# Fitting a minibinder to a mixed polar and hydrophobic site on Mfla_1706

A surface that mixes charged and hydrophobic groups poses a chemical problem: a binder must cover the nonpolar patches without leaving nearby charges stripped of water and unpaired. The site considered here, on the nucleotide-binding protein Mfla_1706 from *Methylobacillus flagellatus*, spreads such a mixture across helices, strands and loops.

Target sequence: MPSFDISSEVDMVALKNAVDVAGRQIANRYDFKGTSASIELNEKDGLITLHGDSDFQLDQIKAILLPAMEKKEADSAKRLDHQDVQKISGNKVKQVLKIKAGIDAELAKKIVRLLKDSGLKVQASIQGDEVRVTGAKRDVLQEVIAFVRKSITDFPLQFGNFRD

Starting minibinder, 94 residues: VFYFLRRRARGLSPEEKERLFEEALERFIEEAAPGLDAESKREIAEAFRALFASGDEADYARVFALLQEALPRSDPETIEGFIRLMDYYYERLQ

Predicted starting complex, target first:
Amino acid sequence: MPSFDISSEVDMVALKNAVDVAGRQIANRYDFKGTSASIELNEKDGLITLHGDSDFQLDQIKAILLPAMEKKEADSAKRLDHQDVQKISGNKVKQVLKIKAGIDAELAKKIVRLLKDSGLKVQASIQGDEVRVTGAKRDVLQEVIAFVRKSITDFPLQFGNFRD
Amino acid sequence: VFYFLRRRARGLSPEEKERLFEEALERFIEEAAPGLDAESKREIAEAFRALFASGDEADYARVFALLQEALPRSDPETIEGFIRLMDYYYERLQ
């Protein structure tokens, strides 16, 4: 039976570029000069770490980072899970941004429920961090893609691995 | 200012969540533009409310113009980034 997968893979090249843009802005802009502002990417752990003199300065860094991320990968700023701000020595602050990748259990259940309630003649199954959609007709699978794109707008999705 | 809103918003009505967000936004603007008068801060908050309700380009342009005036040292991309960040915080509150 025809099938495809719904997934959410991070474009790591785009992410590295966005962090680099933010780091250059911090180094060159007058409003960051003399402050503890910094940004680091840990690719292995999927973490962005921000440092600054205040909560507000962390948001200044994010205001650079978020547009830079979305320039290369649409909706990619929605991958960020902003952790609690931590106070560190010298009245400085630190914040970790976790990069969400893959379809988590909550989103996977939402997609399965949406497809069940749609009346479209497909079966959806949760396959780790992806959702597999199977149906008898290729044109119905195309309707599912359009429907899911319209219904799930708060996280980036990819549709691929088409099989007959 | 915004990162604890979801915890504080648990169990609140839609109207109470809106009020909570507006209060947080006004404090954010005070940090961004110290000494900005209360009427200007309210105007910015109301412009954001209109934008979140409509998603309309005219409402976006109004928020952008008000922020640009309040934050004269911020370049246009940074203003855009603040708007995007406020949208992120607002969406997570819902």

All structures and binding effects below are computed predictions, not laboratory measurements. Each mutant is made from, and compared with, the best design so far, called the reference.

## 1. Val1 to Met and Ser74 to Tyr

Prediction places the mutant carrying Val1 to Met and Ser74 to Tyr far above the starting design. Both positions lie in binder loops. Val1 only grazes target Asp55, whereas the longer Met1 lies against target Asp55 and Phe56 and makes a backbone hydrogen bond to Asp59. Tyr74 brushes target Asp31, Phe56 and Gln60, where serine has no lasting contact.

The contacts suggest a larger role for methionine, but this mutant cannot separate the two replacements. Both are carried forward.

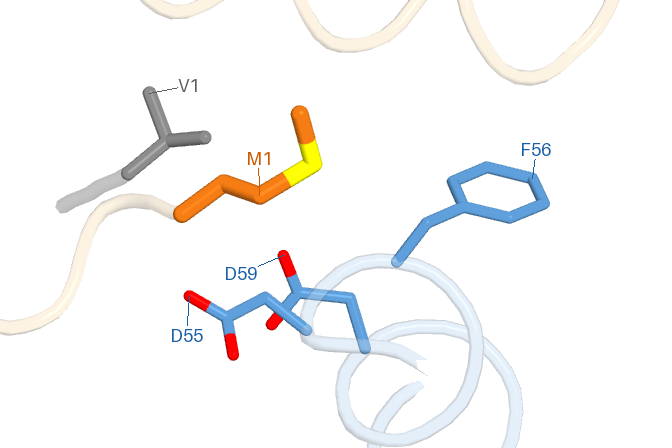
Val1 to Met beside target Asp55, Phe56 and Asp59, with the old side chain gray, the new one orange and target residues blue. Throughout, dashed lines are the polar contacts of just the one model drawn; the discussion ignores those that don't recur across predictions.

## 2. Tyr88 to Arg

Introducing Tyr88 to Arg, in binder helix 5, lowers the predicted affinity. Tyrosine rests against target Leu66 and Ala77 and hydrogen-bonds to His82 and the Ala77 backbone. Arginine keeps those hydrogen-bond partners and adds the backbone of target Leu80, but gives up the packing against Leu66 and Ala77. Polar contacts apparently cannot make up for the ring's fit, and Tyr88 stays.

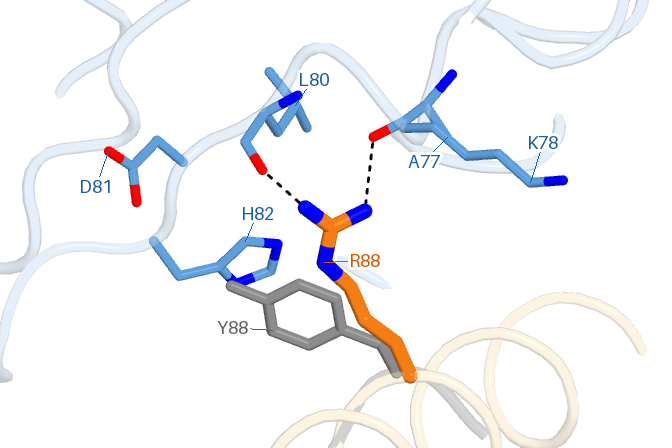
Tyr88 to Arg near target Ala77, Leu80 and His82, with the old binder superimposed on the new pose.

## 3. Tyr88 to Met

The Tyr88 to Met mutant is expected to bind less avidly than the reference. Methionine touches target Leu66 and His82 but loses both hydrogen bonds and the contact with Ala77. Together with the arginine result, this suggests that the position needs packing and hydrogen bonding at once. Tyrosine supplies both and is retained.

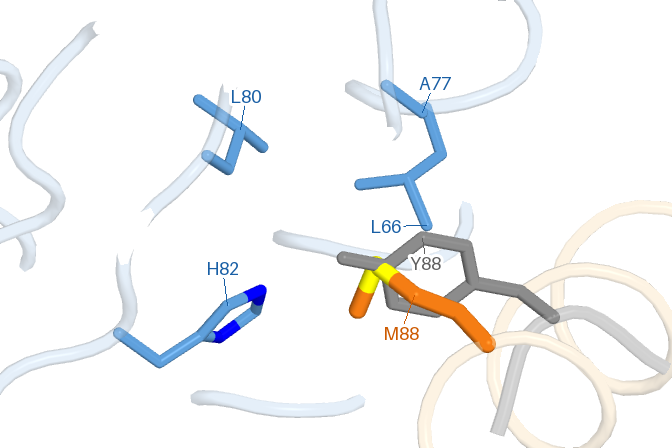
Tyr88 to Met with target Leu66, Ala77, Leu80 and His82.

## 4. Glu77 to His

Glu77 to His probably leaves the binder holding slightly more tightly, according to the model. In helix 5, the glutamate only skims target Gln25, and histidine finds no stable partner, so the contacts do not explain this small gain. His77 joins the reference.

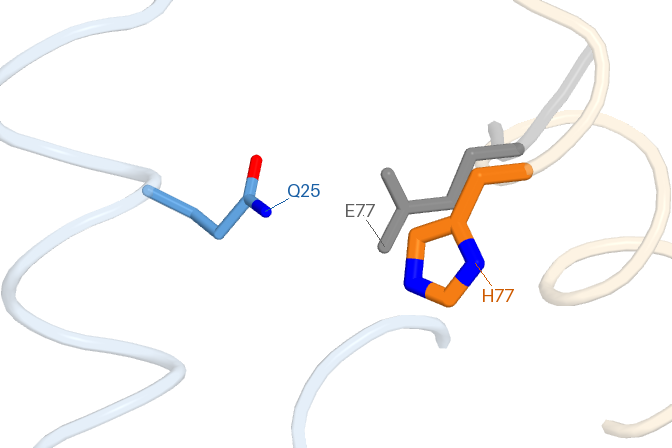
Glu77 to His with target Gln25.

## 5. Arg84 to Phe

For Arg84 to Phe, the prediction is better binding. This helix 5 arginine leans on target Pro67 and forms a salt bridge with Glu70. Phenylalanine surrenders the bridge but lies across target Leu66, Pro67 and Glu70. An exposed ion pair often contributes little because water competes for both charges, so covering nonpolar surface is plausibly the better bargain. Phe84 is carried forward.

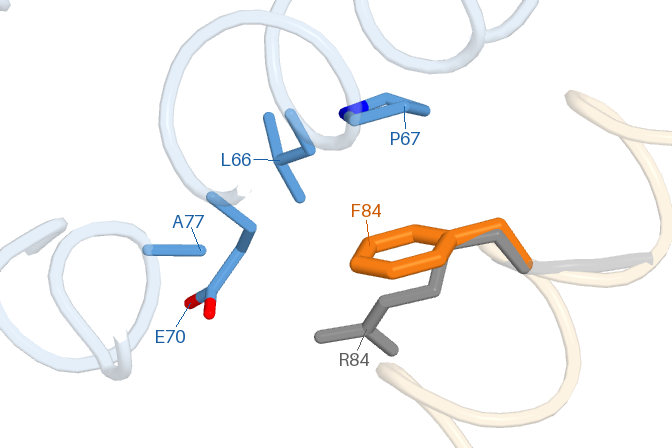
Arg84 to Phe with target Leu66, Pro67, Glu70 and Ala77.

## 6. Tyr3 to Arg

Computation ranks Tyr3 to Arg below the reference. From a binder loop, tyrosine covers target His82, Asp84 and Val85 and hydrogen-bonds to the Val85 backbone. Arginine still touches Val85 and gains a salt bridge with target Asp55, but brings its positive charge close to target Lys87. That repulsion, perhaps with the loss of the ring, may outweigh the new bridge. Tyr3 stays.

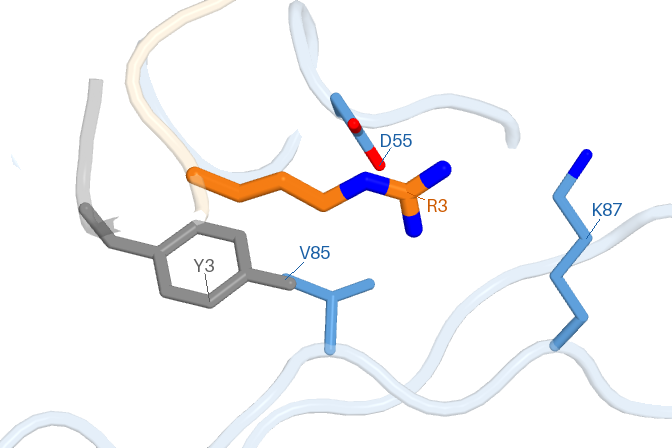
Tyr3 to Arg near target Asp55, Val85 and Lys87, with the old binder overlaid on the new pose.

## 7. Gly55 to Pro and Tyr74 to Ser

Introducing Gly55 to Pro with Tyr74 to Ser leaves the predicted affinity about the same. Binder loop position 55 has no persistent target contact in either form, while serine removes the hydrogen bond that Tyr74 makes to target Gln60 in the reference. That bond seems dispensable, although compensation by the proline cannot be excluded. Neither replacement is kept.

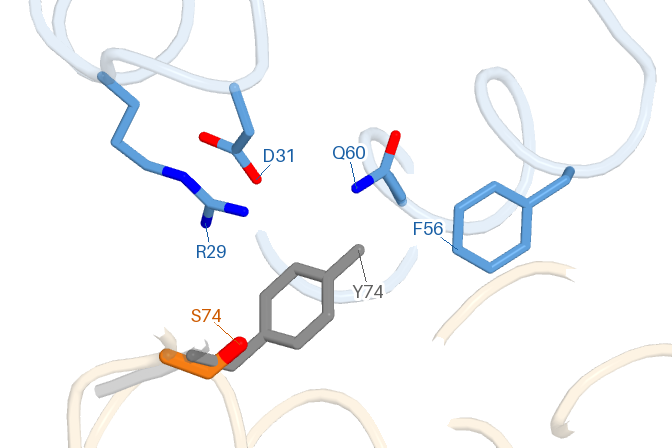
Tyr74 to Ser with target Arg29, Asp31, Phe56 and Gln60.

## 8. Tyr3 to His

The Tyr3 to His mutant is expected to bind much as the reference does. Histidine retains only the packing against target Val85, and binder Met1 loses its contacts with target Asp55 and Asp59. Meanwhile, binder Phe4 reaches target Asp84 and binder Arg92 bonds to the backbone of target Leu80.

The same surrounding shifts accompany Arg3, so histidine may fare better because it is a mostly uncharged ring. The reference is unchanged.

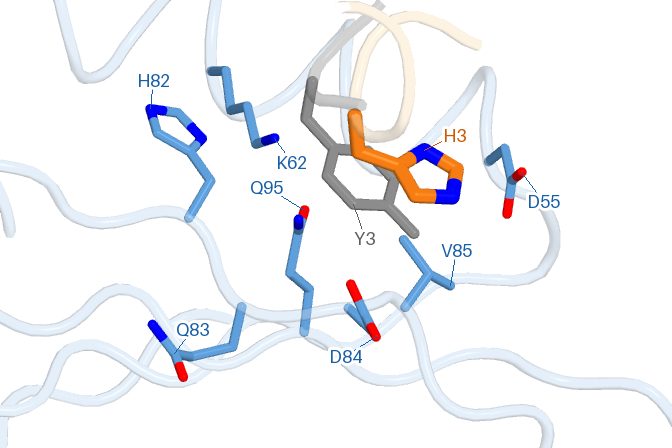
Tyr3 to His among target residues including His82, Asp84 and Val85.

## 9. Glu31 to Lys and Tyr89 to Phe

In the model, Glu31 to Lys with Tyr89 to Phe leaves binding about as tight as before. Binder residue 31, in helix 2, touches target Phe56 with either charge. In helix 5, Phe89 lacks the tyrosine's hydrogen bonds to target Asp59 and Lys62 and packs against His82 instead of Asp59. The effects may be small or may cancel, and neither replacement is adopted.

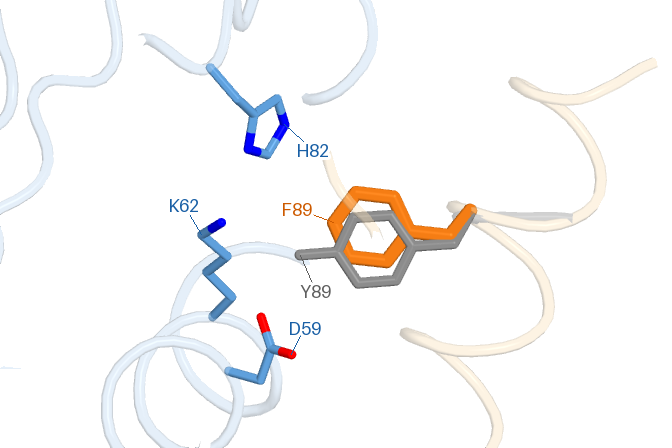
Tyr89 to Phe with target Asp59, Lys62 and His82.

## 10. Leu85 to Met

For Leu85 to Met, the computed result is essentially unchanged binding. This helix 5 leucine sits against target Asp59, Lys62 and Ala63. Methionine keeps these partners and adds target Leu66, but binder Tyr89 loses its hold on Asp59. Either hydrophobic side chain appears to fit, and the reference keeps leucine.

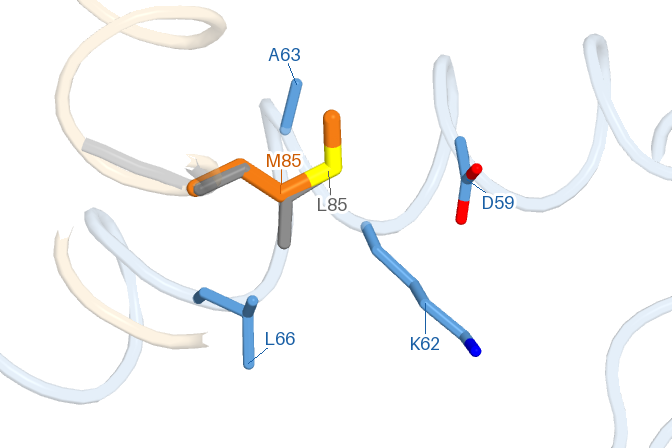
Leu85 to Met with target Asp59, Lys62, Ala63 and Leu66.

## 11. Arg7 to Asn and Thr78 to Asp

Prediction puts Arg7 to Asn with Thr78 to Asp below the reference. In helix 1, Asn7 loses the arginine's salt bridge to target Asp84. In helix 5, Asp78 turns a hydrogen bond with target Arg29 into a salt bridge. Binder Met1 and Tyr3 also shed contacts, so loosening near the amino terminus is a possible cause, though neither replacement can be blamed alone. Both are dropped.

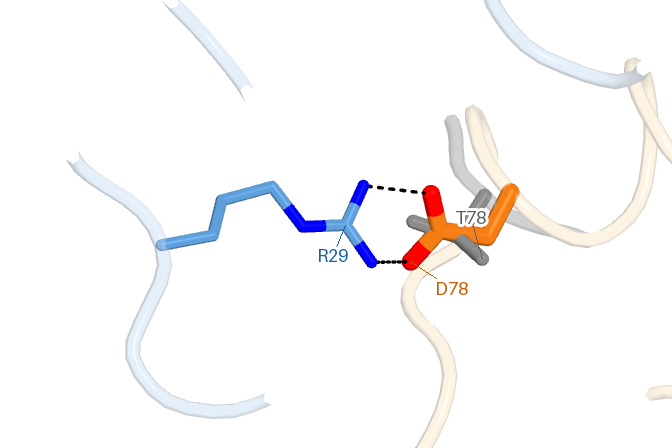
Thr78 to Asp with target Arg29.

## 12. Phe28 to Trp

Introducing Phe28 to Trp, in helix 2, slightly decreases the modelled affinity. Tryptophan preserves the contact with target Phe56 and adds packing and a hydrogen bond to target Asp59, while binder Met1 loses its backbone bond to that same aspartate. The larger ring may merely trade one interaction for another. Phe28 remains.

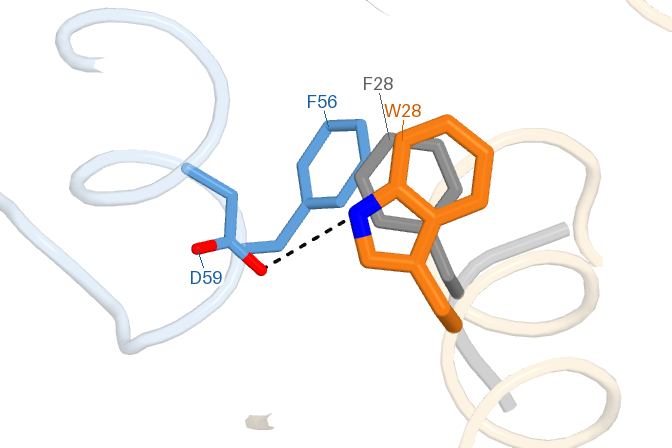
Phe28 to Trp with target Phe56 and Asp59.

## 13. Gly81 to Asp

The Gly81 to Asp mutant is predicted to bind far less avidly than the reference. This helix 5 glycine lies just within reach of target Ala63 and Pro67. Aspartate presses against Ala63, probably forcing a carboxylate into a tight, nonpolar space without a countercharge. Binder Arg7 also loses its salt bridge, and Tyr74 its hydrogen bond. Glycine is retained: a residue with little contact need not have room to grow.

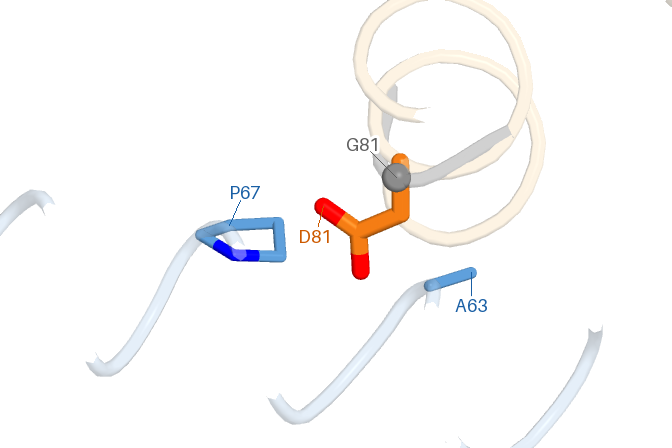
Gly81 to Asp with target Ala63 and Pro67.

## 14. Tyr3 to Phe and Arg92 to Ala

Tyr3 to Phe with Arg92 to Ala is expected to leave binding slightly looser. Phe3 still covers target Asp84 and Val85 but loses His82 and the hydrogen bond to the Val85 backbone. In helix 5, Ala92 gives up the arginine's faint contact with target Leu80 and His82. Histidine at position 3 loses the same contacts without evident cost, so the missing hydroxyl is not a sufficient explanation. Neither replacement is kept.

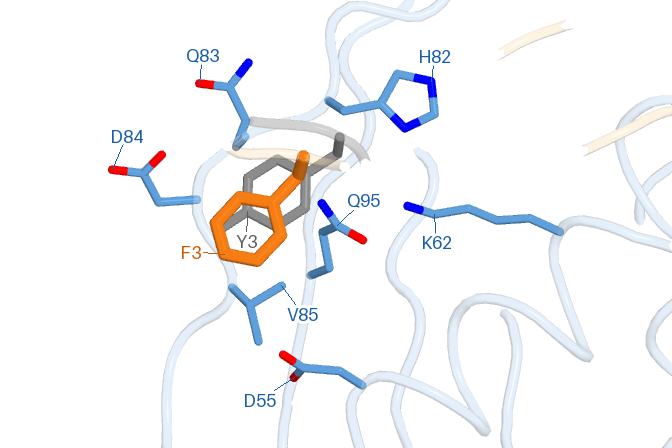
Tyr3 to Phe among target residues including His82, Asp84 and Val85.

## What the target asks of a binder

The best design is mutant 5, carrying Met1, Tyr74, His77 and Phe84. It is predicted to bind far better than the start, with a confidently modelled interface.

Final sequence: MFYFLRRRARGLSPEEKERLFEEALERFIEEAAPGLDAESKREIAEAFRALFASGDEADYARVFALLQEALPRYDPHTIEGFIFLMDYYYERLQ

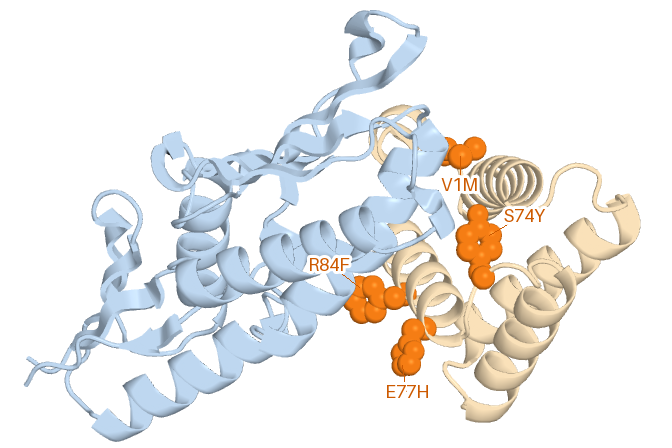
The final complex, with the target pale blue, the binder pale orange and side chains that differ from the start as orange spheres.

The predictions favor a largely hydrophobic face on binder helix 5, with Phe82, Phe84 and leucine or methionine at 85 covering the target from Asp59 to Glu70. They prefer glycine to aspartate at binder position 81, and at 88 a tyrosine that both packs and hydrogen-bonds. Binder Met1 and Phe28 cover target Phe56, tyrosine or histidine at binder position 3 meets target Val85, and binder Arg7 pairs with target Asp84.

The replacements to avoid are, above all, aspartate at 81, then arginine at 3 and arginine or methionine at 88, with a milder penalty for tryptophan at 28. On this surface, the predictions favor well-fitted packing over simply adding a salt bridge or hydrogen bond.